Edits to a minibinder against a Jeongeupia protein

The target is a carboxypeptidase regulatory-like domain-containing protein from Jeongeupia.

Target sequence: MKRMPRQLIQTALVVSLATPAIALAGPLPEVQHSAQGIAYISGGVGDEEASAIRAAAGDYNVRLLLTGKQGQYLANAHIQVLDAKGKPVVDATADGPYFYMKLKPGKYQLVATLDERPQQRMLQVAKQGSRSVHLTW

Starting binder: DDEYVDATFTYPYRRDDGRVEERTARLRIERDPEGRVRRVYVRFSGSRPIYIPVSSRPRMVRRLARAIGRDPAEIAAVFQ

All structures here are computed, and each change in binding reflects how a prediction model scores the variant's interface, with nothing measured.

The first trial, F44L/I50K, scores far below the starting design, our initial template. The binder's F44 and I50, on its third and fourth strands, both rest against target V45, with F44 also covering G46 and I50 reaching Y73. The variant cannot be placed reliably. Shrinking one side chain and charging the other probably spoils this shared hydrophobic patch.

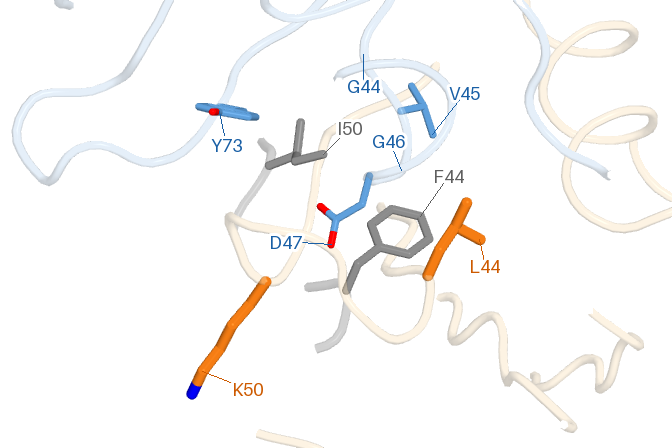
F44L/I50K near target V45, G46 and Y73, with old side chains gray, new ones orange and target residues blue. These views use one predicted model apiece and draw its polar contacts as dashes; some don't hold up in repeat predictions, and the text doesn't count them.

Y11N/A67F also falls far below the template, with no dependable binding mode. Y11, on the binder's first strand, hydrogen bonds to target D47, and A67, on its first helix, lies against target V45. Asparagine may be too short to keep the bond, or phenylalanine too large for the alanine's space.

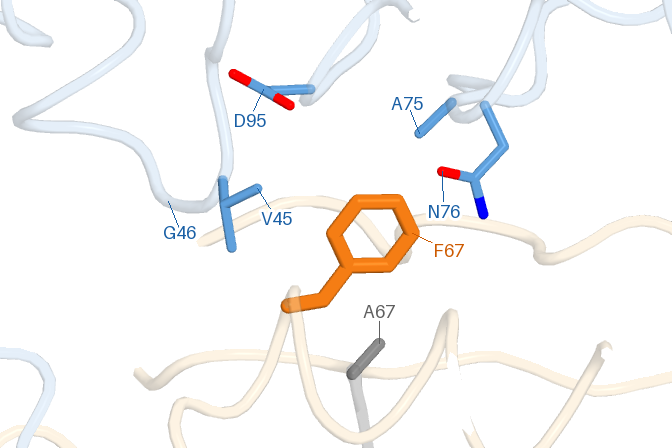
A67F beside target V45, G46 and D95.

With P49F/A67L, the score is again far below the template's and the docking is uncertain. The binder's loop residue P49 makes a backbone hydrogen bond with target Y73, and losing proline's rigidity could disturb it. Crowding at target V45 is also plausible, since position 67 has grown once more.

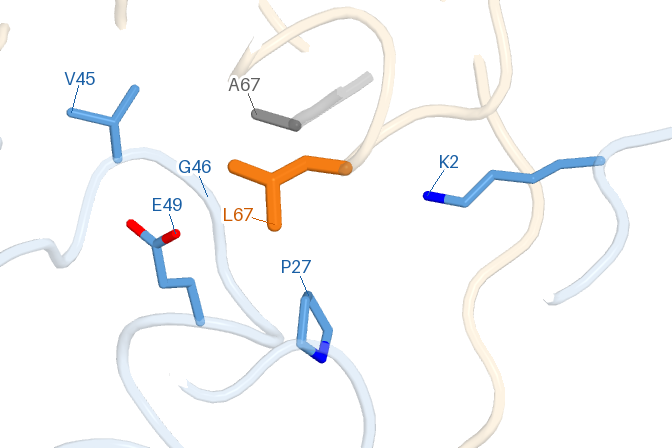
A67L, laid onto the template's pose, near target V45, G46 and E49.

F44L/S47D scores below the template. Besides giving up the ring over target V45 and G46, it puts an aspartate in a binder loop where serine only grazes the target's own D47. Repulsion between the two acids could contribute, but the model settles on no trustworthy complex in which to check.

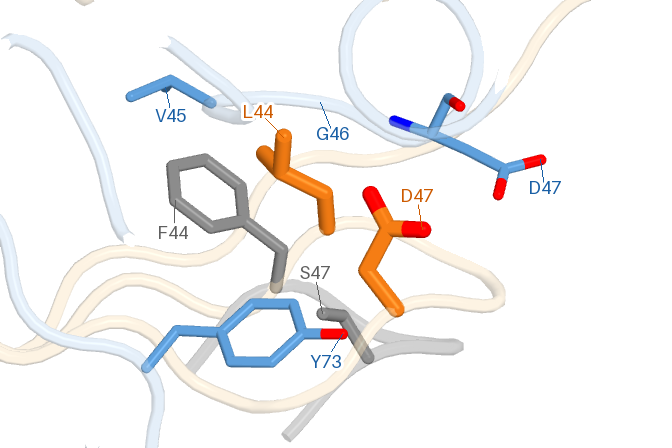
F44L/S47D with target V45, G46, D47 and Y73.

R48L/A67S lands far below the template and likewise leaves the pose unresolved. The binder's R48, in the loop before the fourth strand, lies against target Y73 and hydrogen bonds to the backbone of G71. Leucine cannot make that bond, and serine brings a hydroxyl to the nonpolar contact with target V45. Either could be costly.

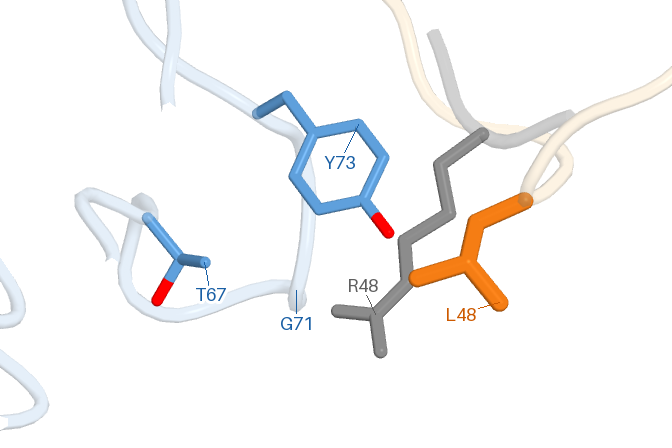
R48L, superposed on the template's pose, near target G71 and Y73.

A67G/G69R scores above the template and takes its place. Glycine merely brushes target V45 and G46, while position 69, a loop residue with no consistent contact before, now forms a salt bridge with target E48. The binder shifts, and its R66 pairs with target E49, at the expense of the bridge from R39 to target D115 and the packing of P53 on target L114. Less bulk at 67 may let the helix present its arginines to the acids, though the two edits cannot be separated.

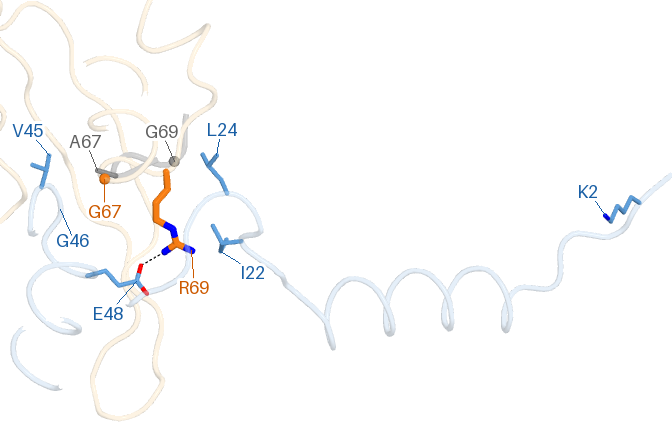
A67G/G69R with target V45, G46 and E48.

A7V/S55H comes in below the new template. Position 7, on the binder's first strand, has no lasting contact in either form. In the loop after the fourth strand, histidine packs on target N76, which serine hardly reached. Meanwhile the binder's I52 comes off target V45, a hydrophobic loss that may outweigh the gain.

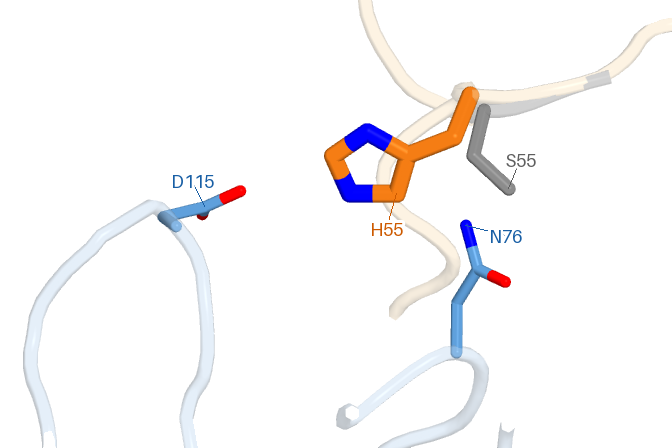
S55H near target N76 and D115, with the old binder laid onto the new pose.

The pair S55H/P58A scores above the template and is carried forward. H55 again lies against target N76, and the pose moves. Position 58, in the binder's first helix, stays clear of the target as either residue, so any effect of removing the proline is presumably indirect. Since the histidine has now appeared with opposite outcomes, its contact alone does not explain the improvement.

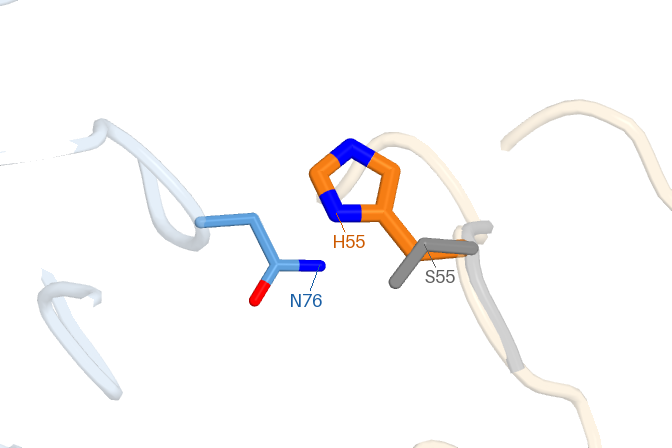
S55H beside target N76, with the previous binder superposed on the new pose.

D2Y/Y13V/R63L scores about level with the template, which stays. Binder position 2 is away from the interface. On the first strand, valine keeps Y13's contact with target E48 but loses D47 and a hydrogen bond to S51. The helix residue R63 had packed on target V45, hydrogen bonded to N76 and held D95 by both backbone and charge, whereas leucine only packs on D95. The binder's I52 also leaves target V45. Neighbors seem to compensate as the pose shifts, with binder R59 bonding to target N76 and the A94 backbone, and binder R66 settling on target D95.

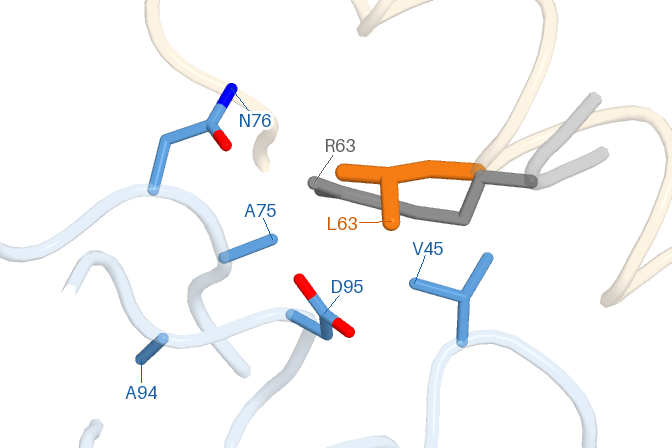
R63L among target V45, N76, A94 and D95.

R48I/I50V drops far below the template. The binder's I48 packs on target Q72 and Y73 but cannot hydrogen bond to the G71 backbone. V50, one carbon shorter than isoleucine, keeps target Y73 and loses V45. The changes look mild, which suggests that reach and hydrogen bonding matter here beyond hydrophobicity alone.

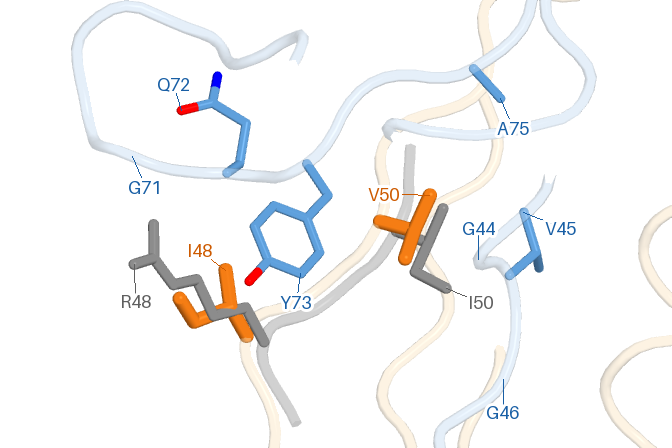
R48I/I50V with target V45, G71, Q72 and Y73.

P12R/R26H scores below the template. Binder position 12, on the first strand, only skims target E48 before and after, so the arginine gains no salt bridge. Position 26, on the second strand, has no regular partner on the target. The contacts leave this decline unexplained.

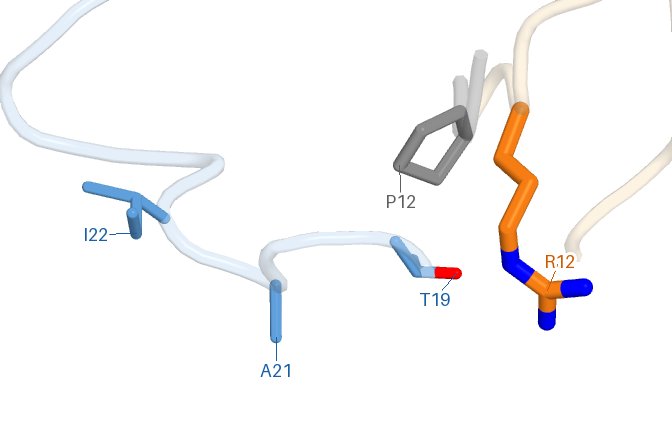
P12R near target T19, A21 and I22.

For P33V/R70F, the result is far below the template. Both positions are in binder loops, and neither engages the target consistently before or after. The pose does shift, perhaps because the loops change shape, but no direct contact accounts for the drop.

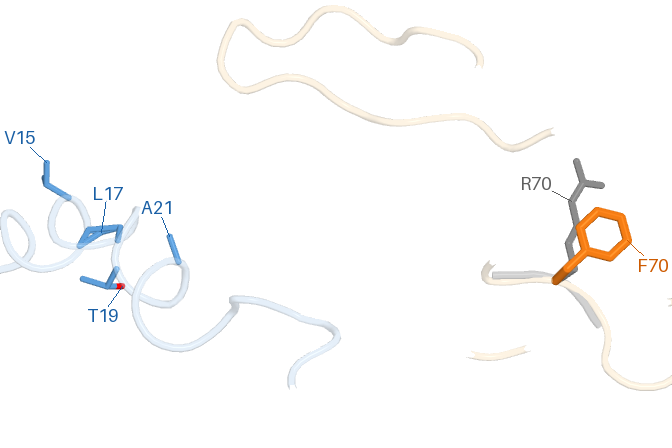
R70F near target V15, L17 and T19.

P12R/P49T/I68L scores above the template and becomes the new one. The binder's R12 still just skims target E48, and L68, in the first helix, makes no sustained contact. T49 keeps the backbone bond to target Y73, so proline is not required there. As the binder shifts, its Y51 gains a hydrogen bond to target D115 and its P53 packs on target N76. Threonine is comfortable in strands and may help seat the fourth strand, but no edit is isolated.

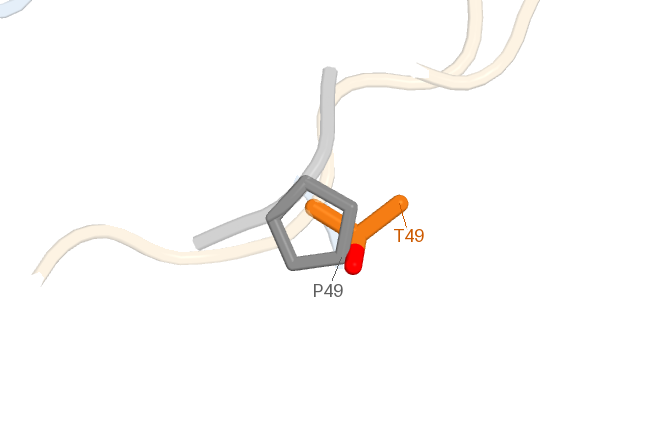
P49T, with no target residue close enough to be drawn.

D6E/Y51T falls below this template. The binder's D6 pairs through its backbone with target T11, a bond that disappears with glutamate. On the fourth strand, T51 retains the backbone bonds to target Y73 and A75 and the packing on L74, but loses D115. The binder's P53 also stops packing on target N76 and L114, and H55 leaves N76. The long tyrosine may help hold this end of the interface closed.

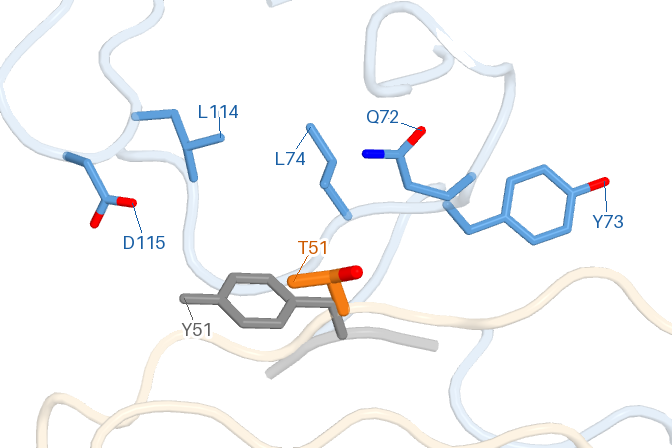
Y51T with target Y73, L74, L114 and D115.

E30K/F44L/E74K scores far below the template. The two charge reversals, on the binder's second strand and second helix, have no steady contact with the target. L44 still touches target G46 and D47 but loses V45 in a shifted pose. All three variants carrying F44L have scored lower, which suggests the ring matters, although it has never been changed alone.

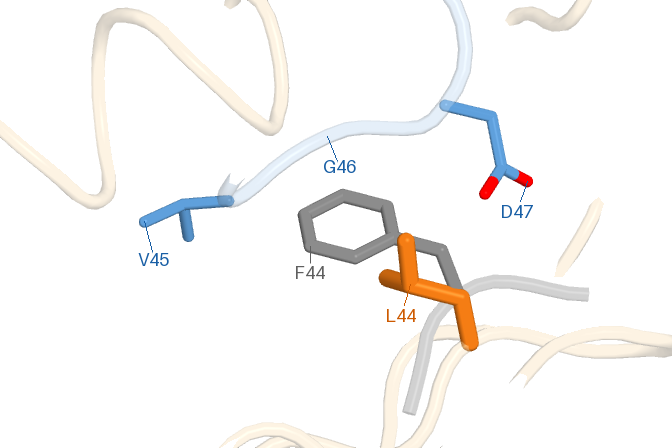
F44L against target V45, G46 and D47.

R48G/P53F/R63L ends up below the template. Glycine gives up both target G71 and Y73. The binder's F53 keeps its backbone bond to target N76 and its packing on L114 and D115, but no longer packs on N76, and binder Y51 loses its bond to target D115. L63 again only packs on target D95, while the shifted binder's R59 takes up target N76 and its R62 and R66 meet D95. Since R63L was tolerated earlier, the changes at 48 and 53 are the likelier causes.

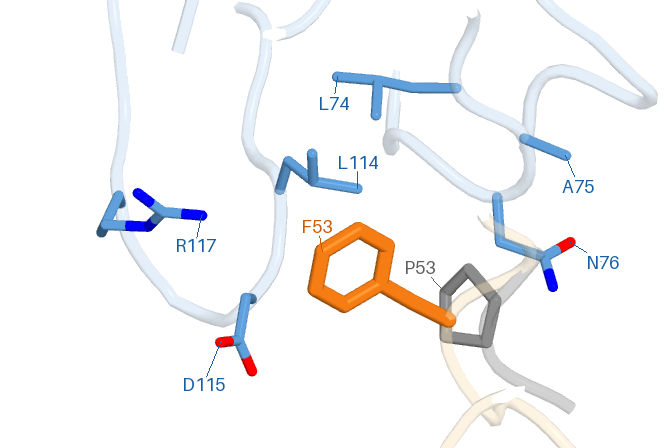
P53F near target N76, L114 and D115.

A7V/V20I scores much the same as the template and is not kept. Valine loses the binder's faint touch on target T11, position 20 on the second strand stays out of the interface, and binder P53 slips off target L114. These contacts appear to matter little.

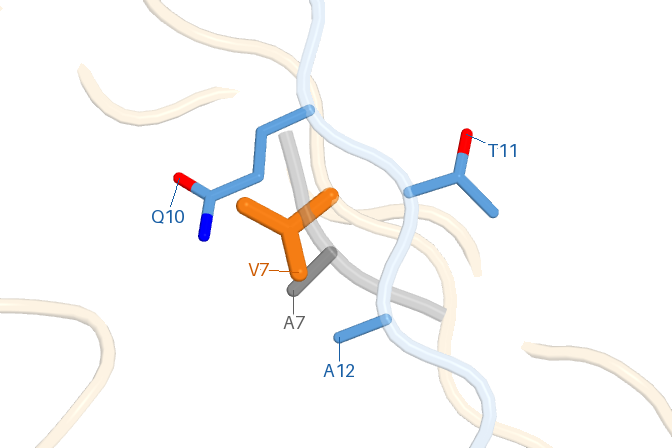
A7V beside target Q10, T11 and A12.

The best design is therefore the template carrying P12R/P49T/S55H/P58A/A67G/I68L/G69R. It scores far above the start, and its interface is predicted with confidence.

Final binder: DDEYVDATFTYRYRRDDGRVEERTARLRIERDPEGRVRRVYVRFSGSRTIYIPVHSRARMVRRLARGLRRDPAEIAAVFQ

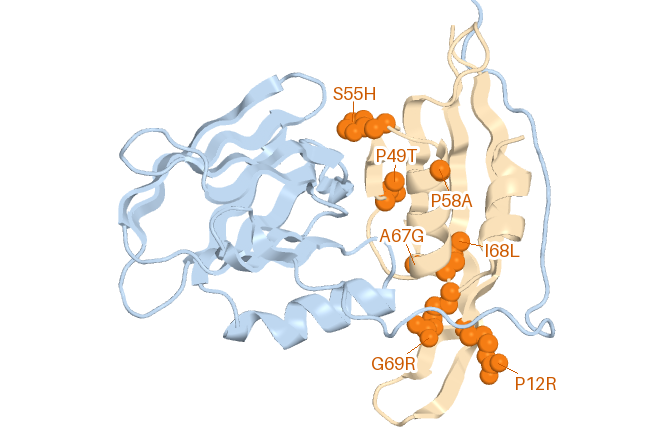
The final complex, with the target pale blue, the binder pale orange and side chains that differ from the start as orange spheres.

The predictions favor a binder that pairs its backbone with target Y73 through N76, here using T49, Y51 and P53, and covers target V45 with the hydrophobic F44, I50 and I52. At one end of that strand, they favor arginine at binder position 48, which can lie on target Y73 and bond to the G71 backbone. Toward the other, tyrosine at 51 reaches target D115, while binder P53 and H55 pack on target N76. The binder's Y4, V5 and D6 add contacts with the target's Q7, I9 and T11.

Around this core, the target's acids suit arginines and tyrosines. The binder's Y11, Y13 and R23 meet target D47, its Y13, R14 and R69 meet E48, its R66 meets E49, and its R59 and R63 meet D95. R63 appears replaceable when nearby arginines take over.

The predictions argue against shortening binder positions 44, 50 or 51, replacing R48 with a nonpolar residue, or adding charge at 50 or an acid at 47. At 67 they favor glycine, paired with R69, over anything larger. Every edit was tested in company, so these preferences remain inferences from combinations.